Q: What surface does this nanobody cover on its target, a Corynebacterium glutaredoxin?

The target sequence is: MKKVELMVRSTCGSCERVAGQIAPVVAKHGVQLALVDVDQDPELAAEYGDRVPVVVIDGEEFACWEVDNDDLDAELSN

The starting binder is: QWQLVESGGGLVQAGGSLRLSCTASGFTLSNRLVGWYRQTAGNEREWVAFIVGERFAVYADSVKGRFTISRDNAKNTVYLQMNSLKPEDTAVYYCATDKGYPGRYWVDINYWGQGTPVTVSS

Here is the predicted structure of the unmutated complex.
């Protein structure tokens, strides 16, 4: 089963918008969605901190900053 | 024995306000994702809002600008302030939480309360 992670920071307004945008699509497929606060892990902060929000699917980056819901829907349909 | 208990529901006229509370016992809500959902008879449960950490809050479009989610960790409680209520907000409201740990918050909810009914009359 696919796992979707959204890399976020607590002070990131676009992270809030993207979380609300993708949550219905991920739920439609019965896929797990996690929000990951990168500031809790120095390695994640170094990798993603300047580029949040980042959508990661099964450990591989899918999109950053903006997400096309049709593309996400198609990817999760695989 | 972990429990979530919703309270604050009731009957209110359109345009009115209610504040729902979700209190946990047996575990702490701090550092957990807490969400509010609602359900009308014969329909699937609809997501309303969730909060992560102290201030990361996300709302469904249908309630944005009218509802505010907040938490009081000292009271182990999450609130949903519902203003400008409409008849279409009539539903049983549930709070729910994940098994998450600091820094990783699952939106796929595993623990639910029993629900608190809200009726908005015109």
């Amino acid at each position: 089963m696919k796992k979707v992670e959204l890399m976020v920071r607590s002070t990131c307004g676009s992270c809030e918008r993207v979380a609300g945008q993708i949550a219905p699509v991920v739920a439609k497929h019965g896929v797990q969605l996690a929000l990951v606060d990168v500031d809790q892990d120095p390695e994640l902060a170094a990798e993603y901190g300047d580029r949040v929000p980042v959508v990661v699917i099964d450990g591989e980056e899918f999109a950053c900053w903006e997400v096309d819901n049709d593309d996400l829907d198609a990817e999760l349909s695989n | 024995q972990w429990q979530l208990v919703e309270s604050g529901g009731g009957l209110v006229q359109a345009g009115g306000s209610l504040r729902l509370s979700c209190t946990a016992s047996g575990f702490t809500l701090s550092n957990r994702l807490v969400g509010w959902y609602r359900q009308t008879a014969g329909n699937e449960r609809e997501w309303v809002a969730f909060i992560v950490g102290e201030r990361f809050a996300v709302y469904a479009d249908s309630v944005k600008g009218r509802f505010t989610i907040s938490r009081d960790n000292a009271k182990n409680t999450v609130y949903l302030q519902m203003n400008s209520l409409k008849p279409e907000d009539t539903a049983v409201y549930y709070c729910a939480t994940d098994k998450g740990y600091p820094g990783r918050y699952w939106v796929d909810i595993n623990y639910w309360g029993q629900g608190t009914p809200v009726t908005v009359s015109s």

A: It covers an exposed strand and the neighbouring helix and loop. CDR3 pairs with the target backbone from L33 to D37, while CDR2 lies against target L35 and the helix. All structures and binding outcomes here are computed predictions, with nothing measured experimentally.

Q: Round 1 puts F56S and G103R into the binder. What happens?

A: F56, in CDR2, contacts target V8, S10, C15, E16 and L35, and G103, in CDR3, shares a backbone hydrogen bond with target D37. Predicted affinity is lower, with no reliable placement of the binder. Either substitution could be responsible. The starting design stays the baseline, the best so far, on which each round builds.

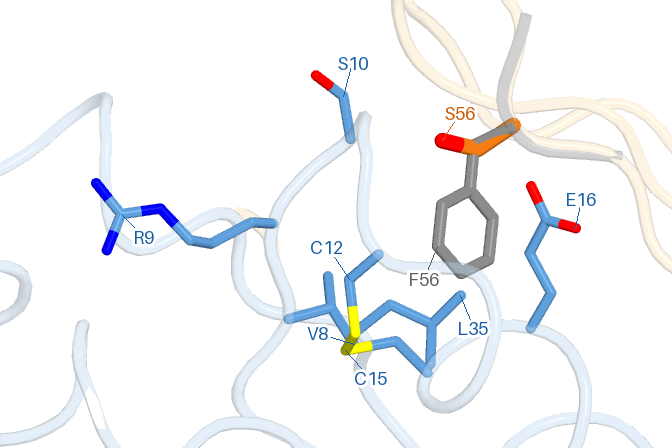
F56S overlaid on the earlier pose near target V8, C15 and L35, with the old side chain gray, the new orange and target residues blue. Only one of the repeated predictions is pictured each time, with dashes for its possible hydrogen bonds; only those that persist from model to model count as bonds in the text.

Q: What about V58K with R104I?

A: Binder V58 touches target A19, while R104 forms a salt bridge with target E5 and rests on V36. The pair is predicted to impair binding and leaves the pose uncertain. Adding charge at a nonpolar contact or losing the salt bridge may be costly.

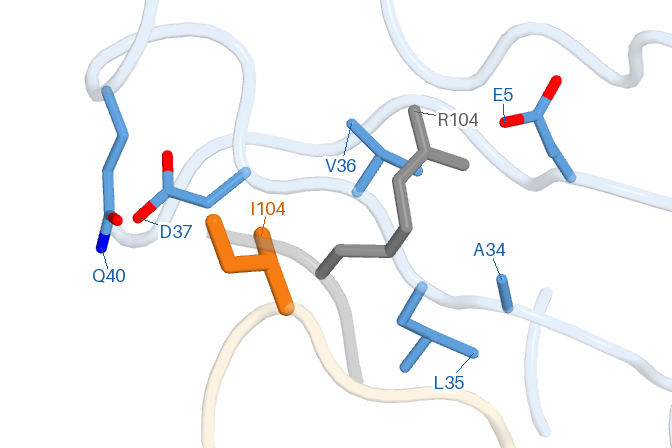
R104I near target E5 and V36.

Q: And G103W alone?

A: This replaces the glycine bonded to target D37. Predicted affinity is lower, and no dependable pose emerges. A bulky ring may not fit where the backbones meet.

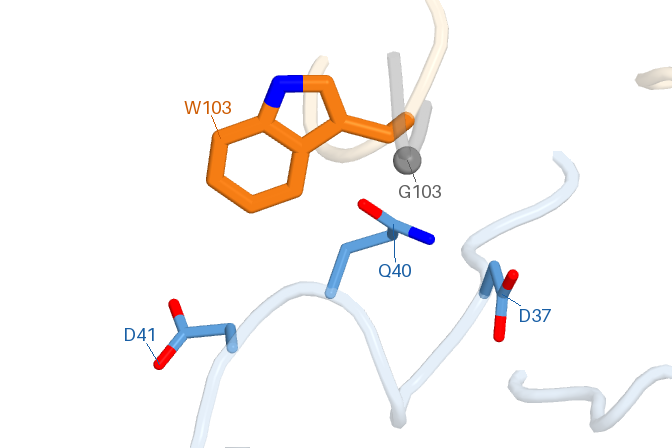
G103W near target D37 and Q40.

Q: How do V52M and G53L fare in CDR2?

A: V52 only grazes target L35, and G53 has no lasting contact. Together they are predicted to improve binding, and both enter the baseline. M52 now lies against target L35, and L53 reaches target S10 and D37. The longer side chains probably fill spare space, though their contributions cannot be separated.

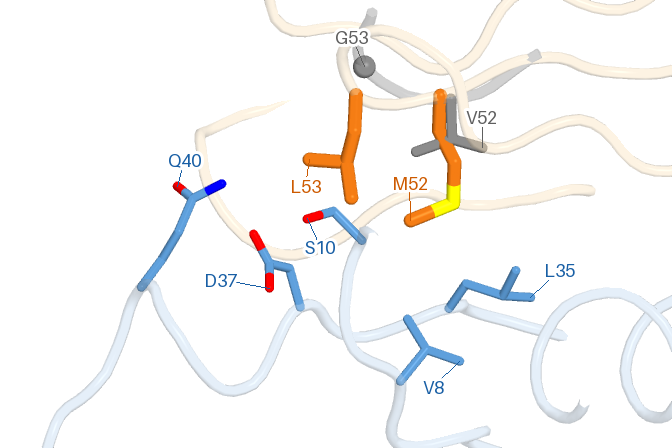
V52M and G53L near target S10, L35 and D37.

Q: What comes of L53I with F56W?

A: L53 touches target S10 and D37, and F56 sits among target V8, C15 and L35. Predicted affinity is much lower, with no trustworthy pose. The larger ring or the shifted branch may spoil the fit.

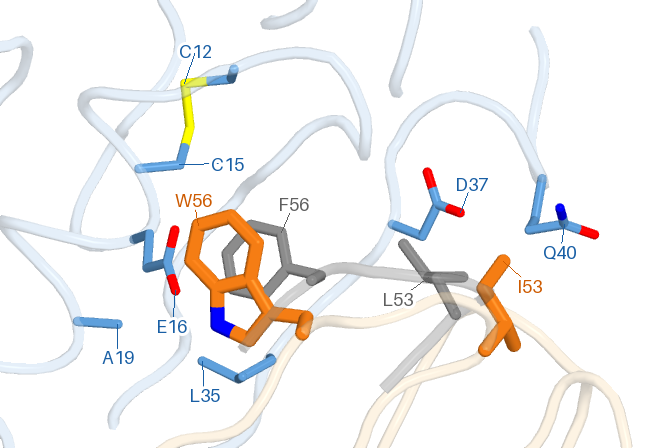
L53I and F56W near target C15, E16, L35 and D37.

Q: Round 6 is W106Y, in CDR3. What does it do?

A: W106 rests on target Q32 and A34. With tyrosine, predicted affinity is higher, so it is kept. It touches the same residues, leaving the gain unexplained, although a smaller ring might sit more comfortably on the strand.

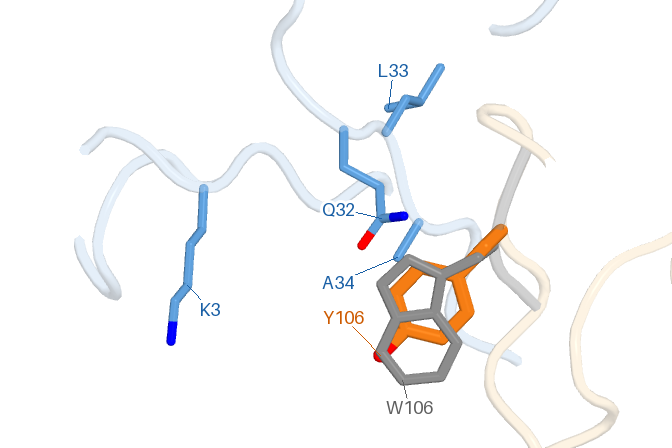
W106Y near target Q32 and A34.

Q: And D108T, further along that loop?

A: D108 contacts target Q32. Predicted affinity is essentially unchanged, and the baseline keeps aspartate. Threonine retains the contact and hydrogen-bonds to the backbone of target L33, but binder G103 loses a bond to target Q40, perhaps cancelling the benefit.

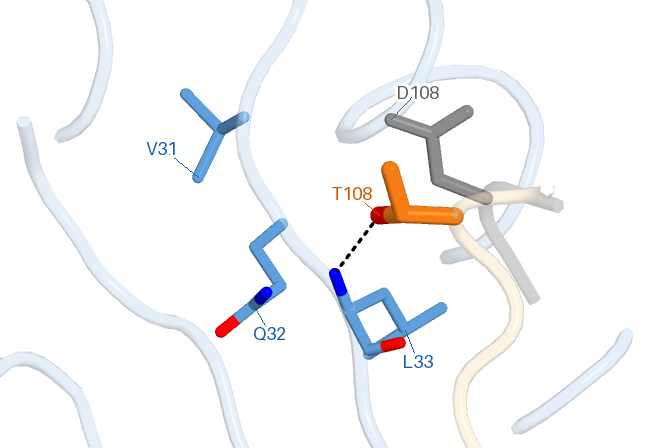
D108T near target Q32 and L33.

Q: What if D108T comes with I109F?

A: D108 touches target Q32, while I109 has no stable target contact. This pair is predicted to improve binding and joins the baseline. T108 only brushes Q32, F109 makes no lasting contact, and binder F56 and G103 lose their links to target L35 and Q40 respectively. Since D108T alone is neutral, I109F seems to matter, at least in this pairing, but the contacts do not show why.

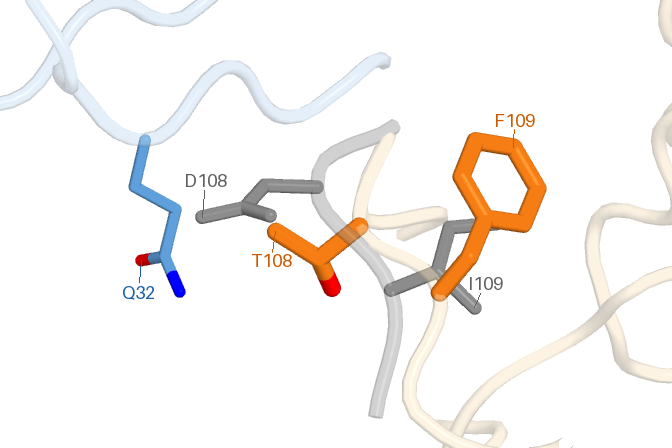
D108T and I109F with target Q32.

Q: What does V107L do?

A: V107, in CDR3, bonds backbone to backbone with target L33 and also nestles against it. Predicted affinity is much lower. Leucine keeps both interactions and reaches target L35 too, so added contact is no guarantee of a gain. Valine's compact shape may suit the paired strands better.

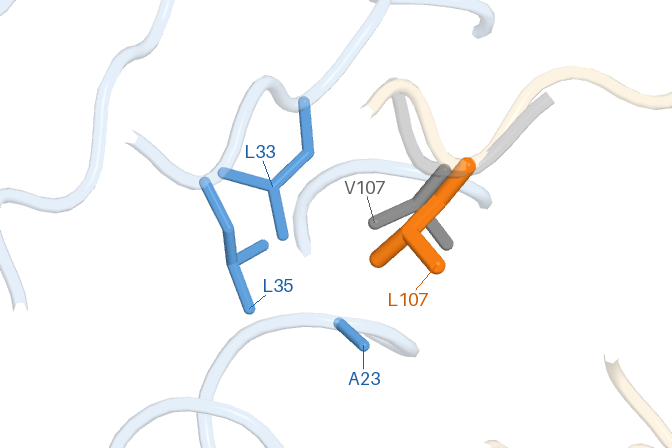
V107L near target L33 and L35.

Q: Round 10 combines Y105F and Y106I. How does that go?

A: Y105 pairs with the backbone of target L35, and Y106 lies on target Q32 and A34. The combination is predicted to impair binding severely. F105 keeps the backbone bond, I106 loses A34, and binder R104 shifts from target V36 toward E5 and A34. Losing either the hydroxyl at 105 or the ring at 106 could explain it.

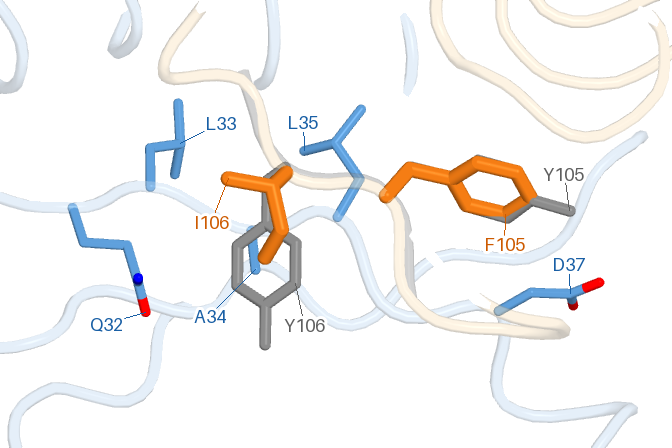
Y105F and Y106I near target Q32, A34 and L35.

Q: What about G100P?

A: G100, in CDR3, has no regular contact with the target. Predicted affinity is higher, and proline is carried forward. It makes no steady contact either, but binder W47 now meets target P24, F56 regains target L35, and A57 makes a backbone hydrogen bond to target E16. Proline may stiffen the loop and help seat the binder.

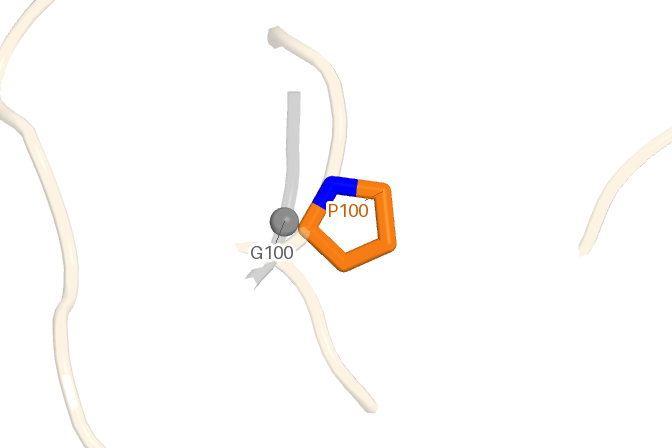
G100P, with no target residue close enough to draw.

Q: And V107I?

A: V107 holds target L33 through a backbone bond and close packing. Isoleucine is predicted to impair binding. Both interactions survive, but binder W47 loses target P24, suggesting that even an extra methyl group nudges the binder aside.

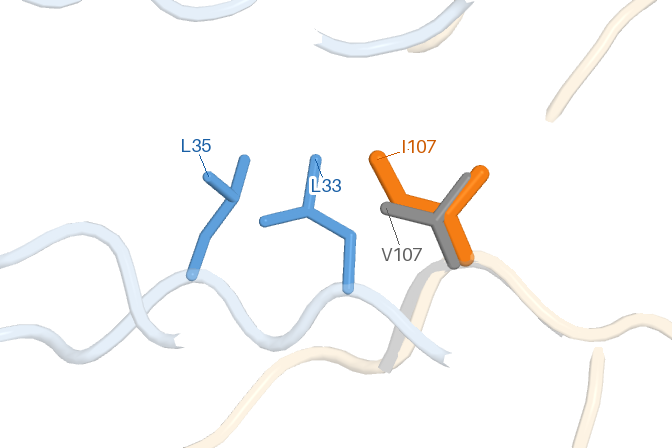
V107I near target L33 and L35.

Q: What happens with L53G and Y106D?

A: L53 covers target S10 and D37, and Y106 covers target Q32 and A34. Predicted affinity is far lower. G53 loses its contacts, and D106 offers just a hydrogen bond to Q32. Binder R104 again shifts off target V36, while W47 and T108 lose target P24 and Q32 respectively. Both substitutions remove packing surface, which probably outweighs the new bond.

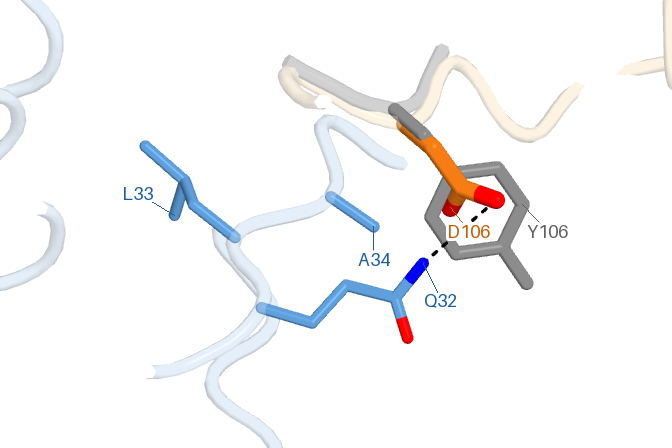
Y106D near target Q32 and A34.

Q: How about Y101R with V107L?

A: Y101, in CDR3, has no persistent target contact, and V107 sits against target L33. Predicted affinity is lower. R101 gains no contact and L107 keeps the L33 interactions, so contacts explain little. Leucine is the likelier cause, given its earlier result alone.

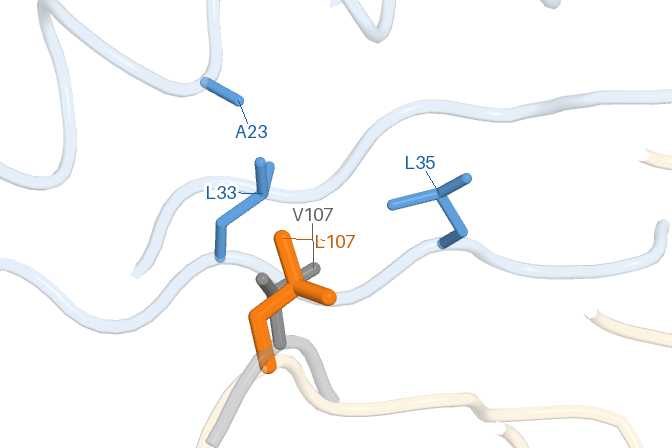
V107L near target A23, L33 and L35.

Q: What do Y106S and T108N do together?

A: Y106 spans target Q32 and A34, and T108 touches Q32. They are predicted to impair binding greatly. S106 merely skims target L33 and A34, and binder R104 trades target V36 for A34. N108 keeps Q32 and bonds to the L33 backbone, which may be too little to replace the ring.

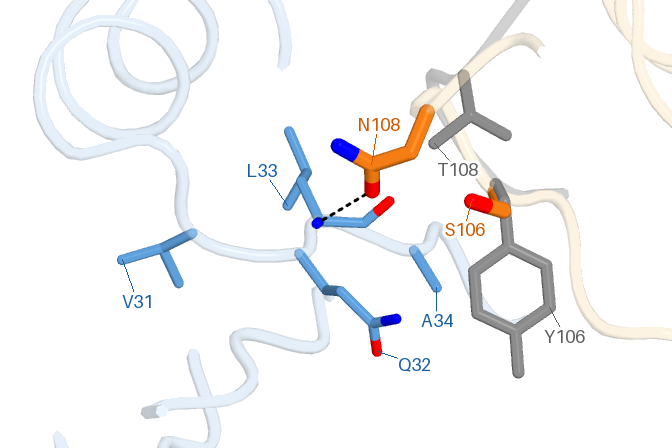
Y106S and T108N near target Q32, L33 and A34.

Q: Back in CDR2, what about F56H with Y59Q?

A: F56 contacts target V8, S10, C15, E16 and L35, whereas Y59 hardly reaches target G20. Predicted affinity is much lower, and the pose is unresolved. Position 56 is the stronger suspect, though this pair cannot settle it.

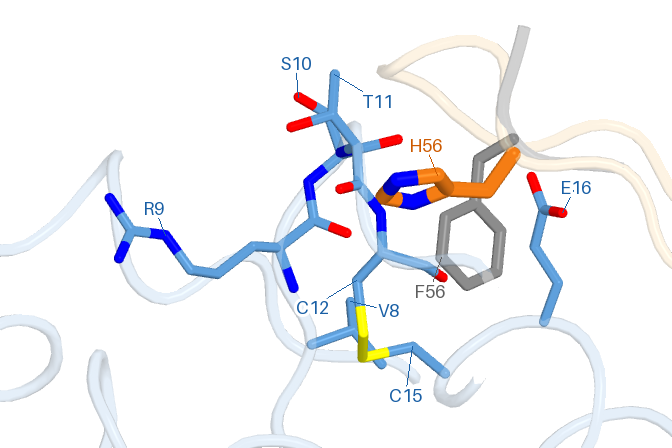
F56H overlaid on the earlier pose near target V8, S10, C15 and E16.

Q: And F56H by itself?

A: It replaces the same ring while keeping binder Y59. Again predicted affinity is much lower, with no reliable pose, so F56H is enough to cause the loss. The more polar histidine probably suits target V8, C15 and L35 poorly.

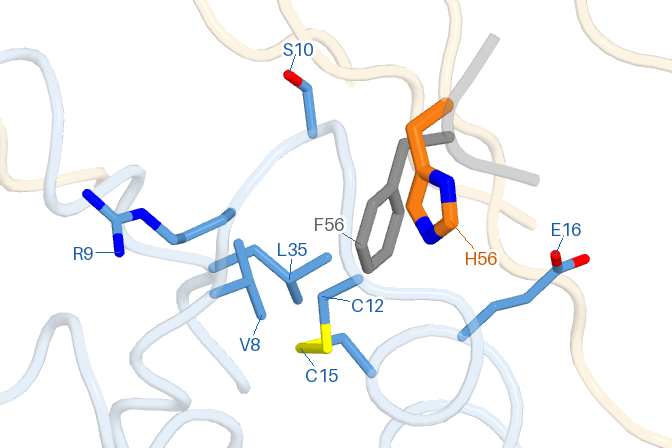
F56H near target V8, C15 and L35.

Q: Which design comes out best overall?

A: The baseline carrying V52M, G53L, G100P, W106Y, D108T and I109F. Its predicted affinity is much higher than the starting design's, and its interface is modelled with confidence.

Its sequence is: QWQLVESGGGLVQAGGSLRLSCTASGFTLSNRLVGWYRQTAGNEREWVAFIMLERFAVYADSVKGRFTISRDNAKNTVYLQMNSLKPEDTAVYYCATDKPYPGRYYVTFNYWGQGTPVTVSS

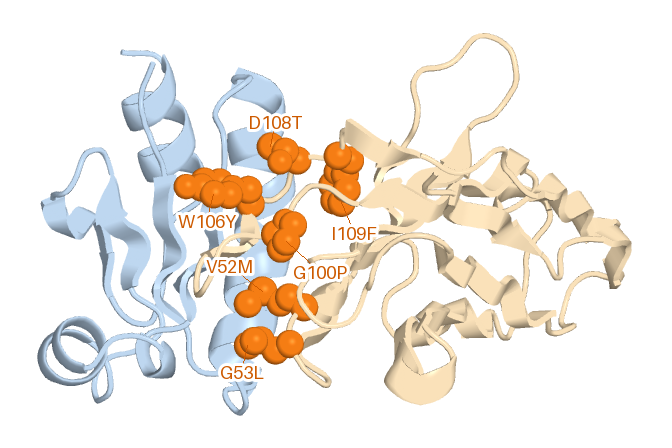
The whole final complex, with the target pale blue, the binder pale orange and substituted side chains as orange spheres.

Q: What does this target want from a binder?

A: The predictions favor backbone pairing of binder G103, Y105 and V107 with target D37, L35 and L33. Along that stretch they prefer glycine to tryptophan at 103, tyrosine at 106, and valine at 107. Binder R104 supplies a salt bridge to target E5, though it is never changed alone.

In CDR2 they favor phenylalanine at 56, supported by nonpolar F50, M52, L53 and V58. Binder P100 and probably F109 help without steady target contact. They argue against polar residues at 56, larger side chains at 107 and, on evidence from paired substitutions, giving up the ring at 106 or the leucine at 53.